Side-chain swaps in a nanobody against ribonuclease P protein

Our target is the ribonuclease P protein component from Eubacteriales.

Target sequence: MKYTVSLKLNKDFKRLYYRGKFKASPVLVTYILKCRGKQCRMGITVSKKIGKAVVRNRVRRIIKAAYREVEPQFHLAGYDVVFVARSKAVEKKSTDISREMKKQLGALLAKK

Starting nanobody, numbered sequentially rather than by an antibody scheme: EVQLVESGGGLVQAGGSLRLSCVASGITEDPVQLAWYRQPPGNERDWVATIVEDRTFYADSVKGRFTVSRDNAKNTLYLQMNSLEPEDTATYYCWDREHNIWGQGTLVTVSS

Predicted complex (target, then binder):
């Protein structure tokens, strides 16, 4: 990821889920919140219901790969971004995830 | 149409425990984000707990005493309330953030 650091603190996830905007599909949920900083911070949530560790790690990897492709196409500086994997992500490739991620980010960042 | 129905409220002495349930109907997919709120008599609704997939978040006033969980097979959200205090007296509501649907509430009264 060229322009994004990891979102790490539980309080930052909490604030994002409480105050952030989101879009959802059966594959992926995207939350965003504009914050005070200058960097984009990104996190990924993959529930234990998705599967065993091997499956969850694969899903995390394809979301990361999708984000690397998508990140340069948007102006995300100063945003906190979290992707939540949903059950249908298990059967997808990173290109499927990136297509959905572009759609969701496009909708979330659309001007007022 | 999504509907939420809370149950499990009642009268309990301080130090006691209750488990609240919120049953969802009319859903086609597992909800993304569910929450418990409470409204003390004569006051505004206050946030209690949120669950997003496997991640849970709690208001400071209930941390360590309350546990939120969900059973997707039963379409039910739970709030386990331990070590209850008189200030926990309120009507408790569940909320589906994705659809912006509230239940009608269940009253919890904690006596000294």
């Amino acid at each position: 990821m060229k322009y994004t650091v990891s979102l790490k603190l539980n309080k930052d996830f909490k604030r994002l889920y409480y105050r952030g905007k989101f879009k959802a599909s059966p594959v992926l949920v995207t939350y965003i919140l504009k914050c005070r900083g200058k960097q984009c911070r990104m996190g990924i949530t993959v529930s234990k219901k998705i599967g065993k560790a091997v499956v969850r790690n694969r899903v995390r990897r394809i979301i990361k790969a999708a984000y690397r492709e998508v990140e340069p196409q948007f102006h995300l500086a100063g945003y906190d971004v979290v992707f939540v994997a949903r059950s249908k992500a298990v059967e997808k490739k990173s290109t499927d995830i990136s297509r959905e991620m572009k759609k969701q980010l496009g909708a979330l960042l659309a001007k007022k | 149409e999504v509907q939420l129905v809370e149950s499990g409220g009642g009268l309990v002495q301080a130090g006691g425990s209750l488990r609240l349930s919120c049953v969802a109907s009319g859903i086609t997919e597992d909800p993304v984000q569910l929450a418990w709120y409470r409204q003390p008599p004569g006051n505004e609704r206050d946030w209690v707990a949120t669950i997003v997939e496997d991640r849970t978040f709690y208001a400071d006033s209930v941390k360590g005493r309350f546990t939120v969980s969900r059973d997707n097979a039963k379409n039910t959200l739970y709030l386990q309330m331990n070590s209850l205090e008189p200030e926990d007296t309120a009507t408790y509501y569940c909320w589906d953030r994705e659809h912006n649907i509230w239940g009608q509430g269940t009253l919890v009264t904690v006596s000294s």

Every structure and binding outcome here is computed, not measured.

1. We begin with Y58E in the nanobody's framework, and predicted binding is about unchanged. Y58 hydrogen-bonds through its backbone to target K14, whereas E58 only grazes that lysine, and binder D30 and E53 lose their salt bridges to target K49. These contacts seem dispensable here. The starting design remains the parent, our best design so far.

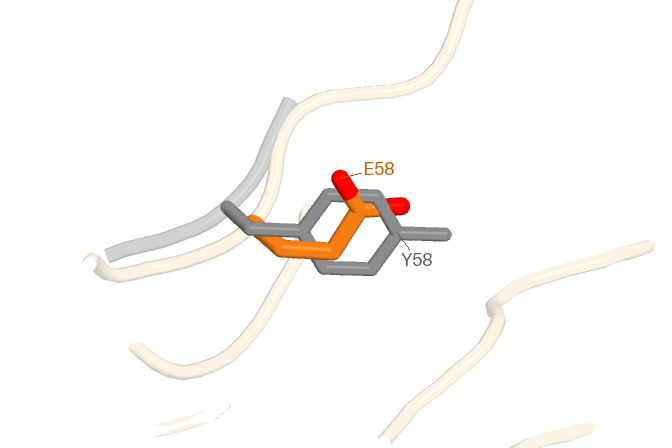
Y58E, with the old side chain gray and the new one orange; target residues, blue in these close-ups, are too distant to appear. The close-ups each come from a single predicted structure, whose polar contacts are dashed; the text goes by what most predictions agree on, which may be fewer bonds.

2. Against the parent, V52W lowers predicted affinity. In CDR2, the second binding loop, V52 rests against target Y17; with tryptophan there, the nanobody has no reliable bound position. The large indole probably does not fit, and we keep valine.

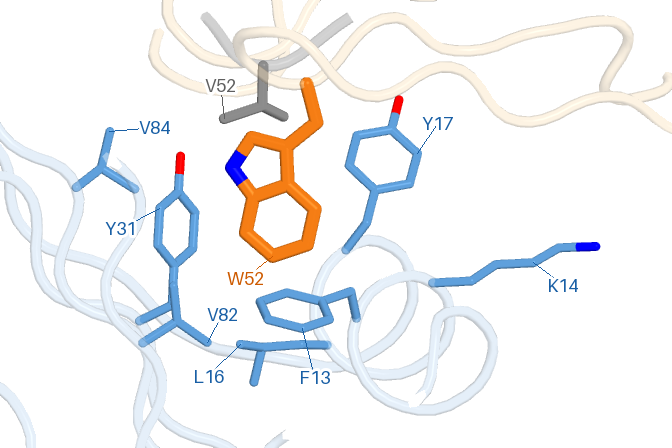
V52W, with target residues including F13, Y17 and Y31.

3. The CDR2 variant V52R/E53Y/R55K is expected to be far less able to bind. In the parent, V52 meets target Y17, E53 pairs with target K49 and touches V84, and R55 reaches target N10 and F13. The variant yields no trustworthy complex, and we cannot single out one swap as the cause.

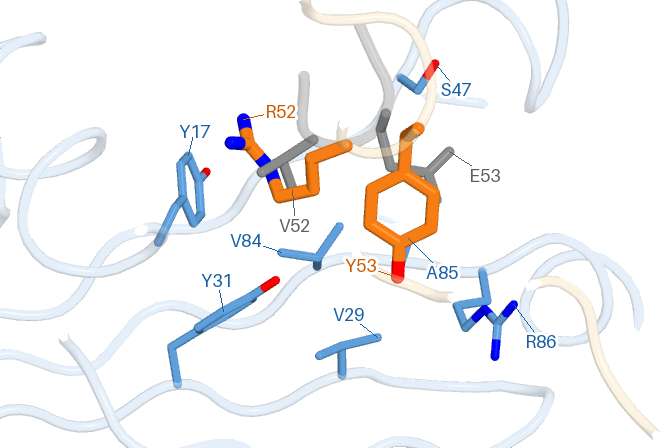
E53Y and V52R, with target residues including Y17, V84 and R86.

4. With R97F, in CDR3, modelled association is strongly disfavored relative to the parent. R97 hydrogen-bonds to the target backbone at Y17 and G20 while lying against target F22. Phenylalanine offers a packing surface but no side-chain donors, which may be why no convincing pose emerges.

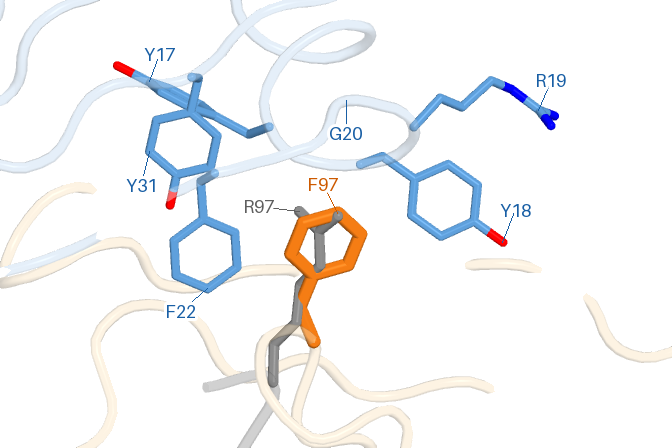
R97F, with target residues including Y17, G20 and F22.

5. After H99Y, also in CDR3, predicted binding is greatly improved. Neither histidine nor tyrosine holds a steady contact with the target. Elsewhere, binder E53 gains packing with target T45 and a hydrogen bond to S47, and binder E98 reaches target A24. The effect may be indirect, perhaps through loop shape. This variant becomes the parent.

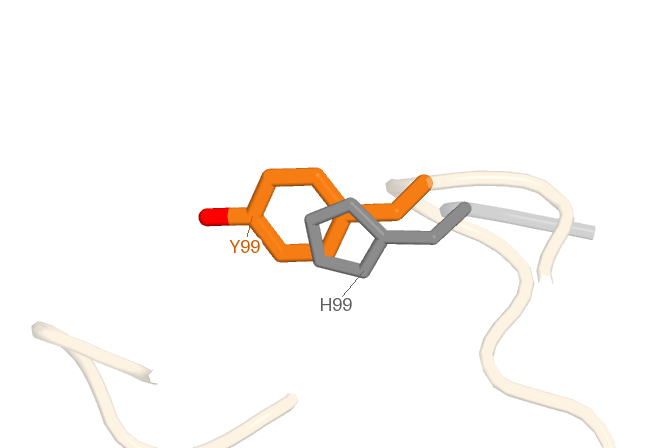
H99Y, with no target residue near enough to draw.

6. Taking that parent as our baseline, R97K lowers computed affinity. Lysine keeps the contacts with target G20 and F22, but its other backbone hydrogen bond moves from target Y17 to Y18. Binder V32 gains target F22, while E53 loses target T45, and E98 loses target A24 and a salt bridge to R86. Keeping the charge apparently does not preserve the surrounding contacts.

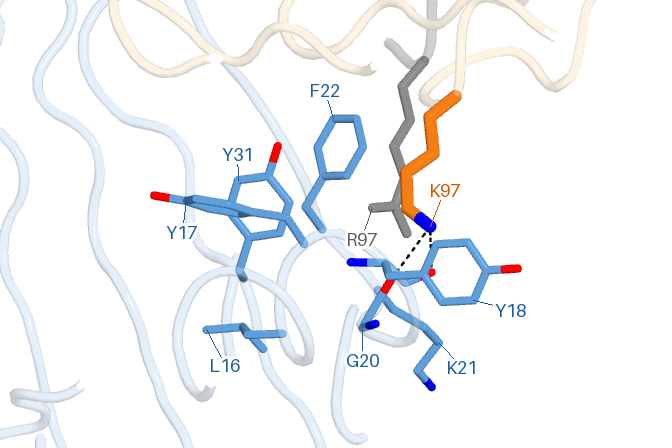
R97K, with target residues including Y17, Y18, G20 and F22.

7. The E29R/E53D/D54A variant is predicted to bind less well. In CDR1, E29 lies against target P26 and R86, so arginine there brings two positive charges together. In CDR2, the shorter D53 keeps target T45 and S47 but loses V84 and the K49 salt bridge, and A54 gives up target S47 and K48. Any of these could outweigh binder V32's new contacts with target Y31 and R86.

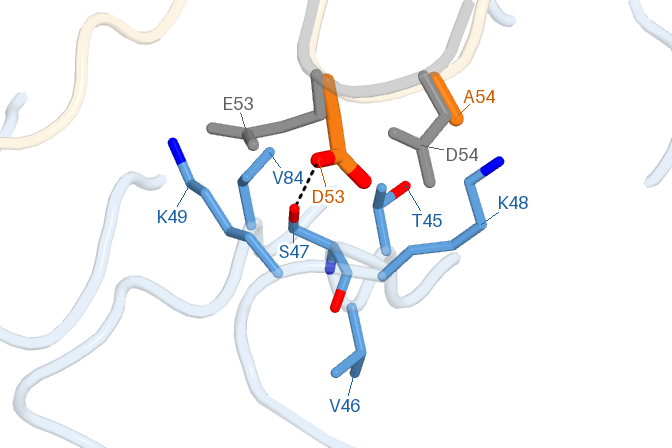
E53D and D54A, with target residues including T45, S47 and K49.

8. For the nanobody carrying P31L/R55I/R97K, modelled association is favored over the parent. CDR1 position 31 only brushes target R86, before and after. Position 55 trades a hydrogen bond to target N10 and contact with F13 for packing against T45, and K97 again bonds to the target backbone at Y18 and G20. Binder V32, V52 and E53 gain contacts with target F22, Y31 and R86, respectively, though others go, including D30's salt bridge to target K49. Since R97K alone is unfavorable, the gain presumably involves one or both of its companions. We carry all three forward.

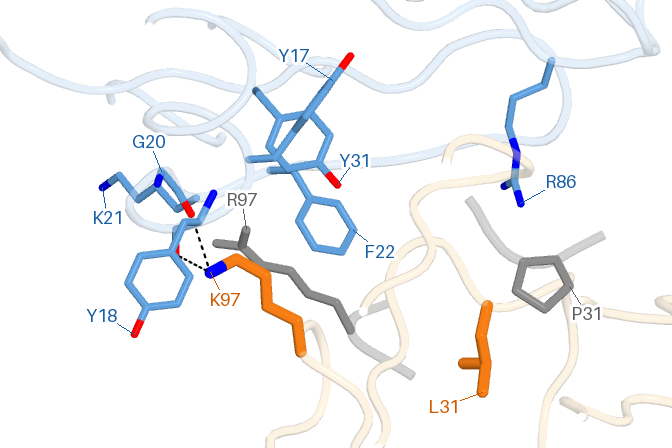
R97K and P31L, with target residues including Y18, G20, F22 and R86.

9. Predicted binding after I55Y is reduced. Both side chains sit against target T45; binder D54 gains a salt bridge to target K49, while E53 loses its packing with target R86. The contacts give no clear explanation, though a compact aliphatic group may fit better than a ring.

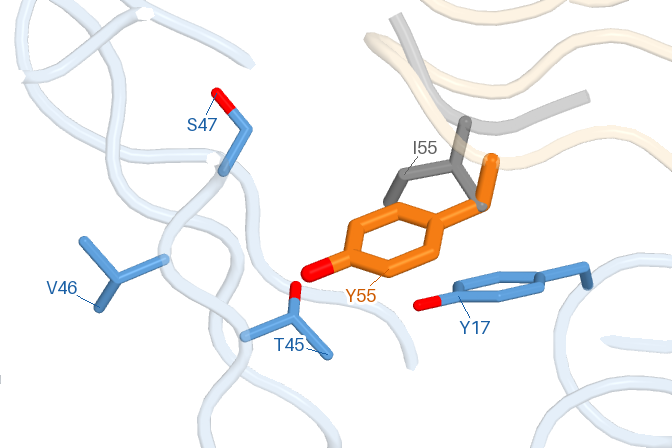
I55Y, with target Y17, T45, V46 and S47.

10. L31F keeps computed affinity at about the parent's level. Like leucine, phenylalanine hardly reaches target R86, so the ring presumably has little to work with. Binder R70 also comes near that like-charged arginine, without an evident net cost. We stay with leucine.

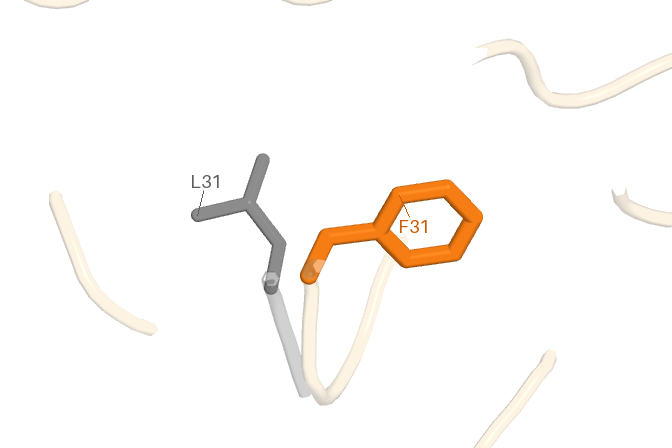
L31F, with no target residue near enough to draw.

11. The CDR1 variant L31Y/V32E/Q33W is expected to be much less able to bind. Position 31 is peripheral in the parent, but V32 nestles against target F22 and V29, and Q33 hydrogen-bonds to target Y31 and the Y17 backbone. The variant cannot be placed with confidence. A charge on a hydrophobic patch and the loss of glutamine's amide are both plausible causes.

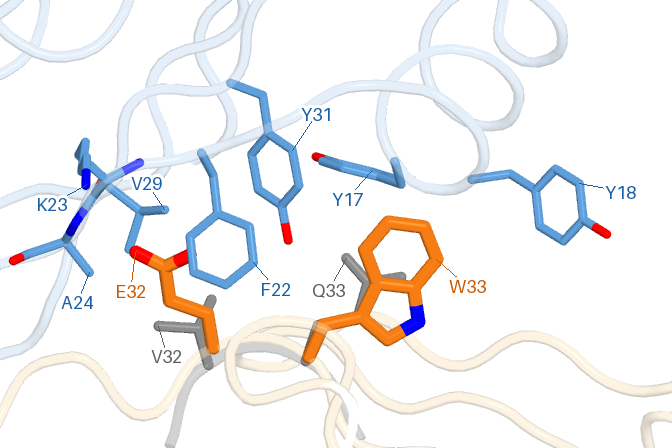
Q33W and V32E laid onto the earlier design's pose, with target residues including Y17, F22, V29 and Y31.

12. With V52T, predicted association is favored over the parent. Valine touches target Y17 and Y31; threonine, similar in size but carrying a hydroxyl, keeps only Y17. Binder I55 shifts from target T45 to Y17, Q33 gains target F22, and F57 gains target Y18, while E53 and D54 release target V84 and K49. The benefit may come from this resettling around the target's aromatic rings. This is our new parent.

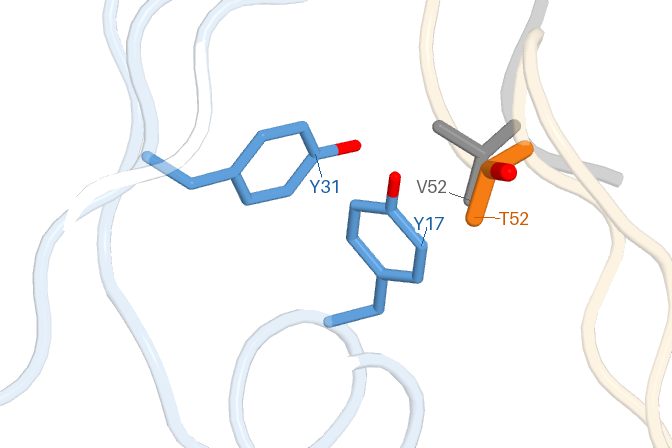
V52T, with target Y17 and Y31.

13. After I55Q, computed binding is sharply reduced. Glutamine still touches target Y17, as isoleucine does, but binder F57 loses target Y18. That seems a small change for so large a drop; a polar amide may be a poor substitute for isoleucine's branched hydrocarbon surface.

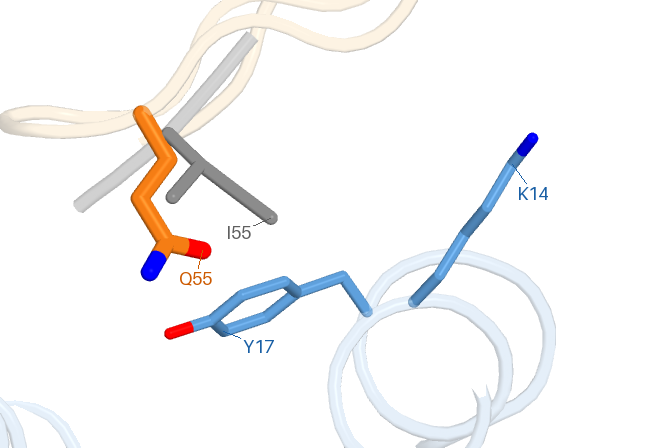
I55Q, with target K14 and Y17.

14. Relative to the parent, V32Q/E53D/E98L greatly lowers predicted affinity. The swaps span all three loops: V32 contacts target F22 and V29, E53 now forms a salt bridge with target R86, and E98 leans on target F22. No dependable pose remains. Added polarity at 32 or shorter reach at 53 could contribute, but we cannot separate the three effects.

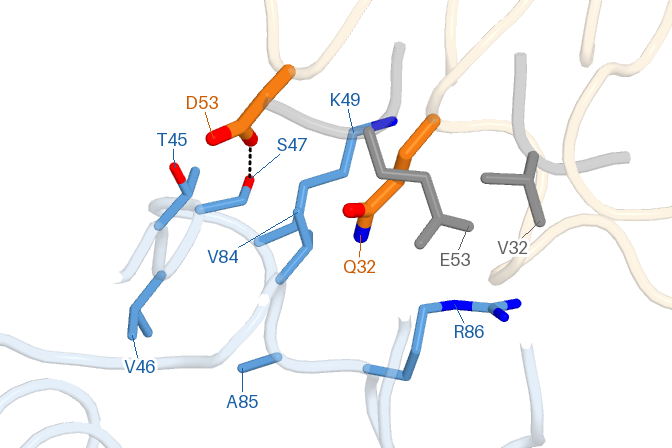
E53D and V32Q, with target residues including S47, V84 and R86.

15. The CDR2 swap F57Y is predicted to leave the nanobody far less able to bind. F57 fits against target K14, Y17 and Y18, whereas tyrosine only skims them. Binder I55 picks up target K14, but W47 and E53 lose packing with target Y18 and R86. This spot seems unable to accommodate the extra hydroxyl.

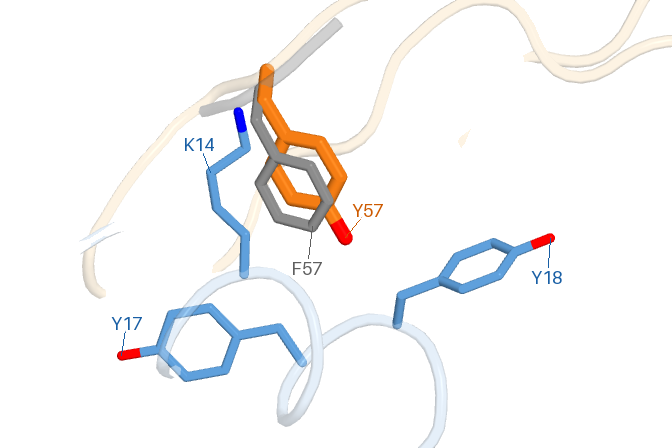
F57Y, with target K14, Y17 and Y18.

16. With F57S, modelled association is heavily disfavored relative to the parent. Serine removes the ring that covers target K14, Y17 and Y18, and the bound arrangement becomes uncertain. Together with F57Y, this suggests that both the size and the nonpolar character of phenylalanine matter.

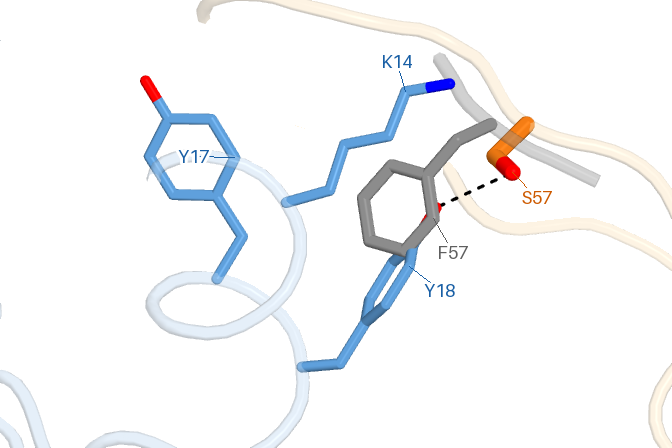
F57S, with target K14, Y17 and Y18.

Our best design is variant 12, carrying P31L/V52T/R55I/R97K/H99Y. Its interface is modelled with confidence, and it is predicted to bind far better than the starting nanobody.

Final sequence: EVQLVESGGGLVQAGGSLRLSCVASGITEDLVQLAWYRQPPGNERDWVATITEDITFYADSVKGRFTVSRDNAKNTLYLQMNSLEPEDTATYYCWDKEYNIWGQGTLVTVSS

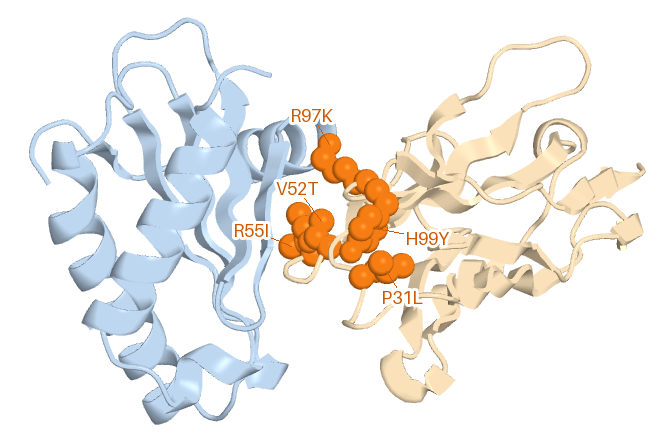
The final complex, with the target pale blue, the binder pale orange and the side chains of P31L/V52T/R55I/R97K/H99Y as orange spheres.

So what does this target want? The predictions favor a close fit around its helix at K14, Y17 and Y18: phenylalanine at binder position 57, a small threonine at 52 and a branched, nonpolar isoleucine at 55. Against target F22, V29 and Y31, they favor keeping the binder's hydrophobic V32 and hydrogen-bonding Q33, although these are only tested in combined swaps.

Binder position 97 appears to need a donor for the target backbone around G20, with arginine preferred in the single comparison and lysine workable alongside L31 and I55. The binder's acidic E29 and E53 complement target R86, and tyrosine at 99 is favored despite making no steady contact. The predictions argue against bulk at 52, tyrosine or glutamine at 55, hydroxyl-bearing replacements at 57, phenylalanine at 97 and, less certainly, polar side chains at 32 or a positive charge at 29.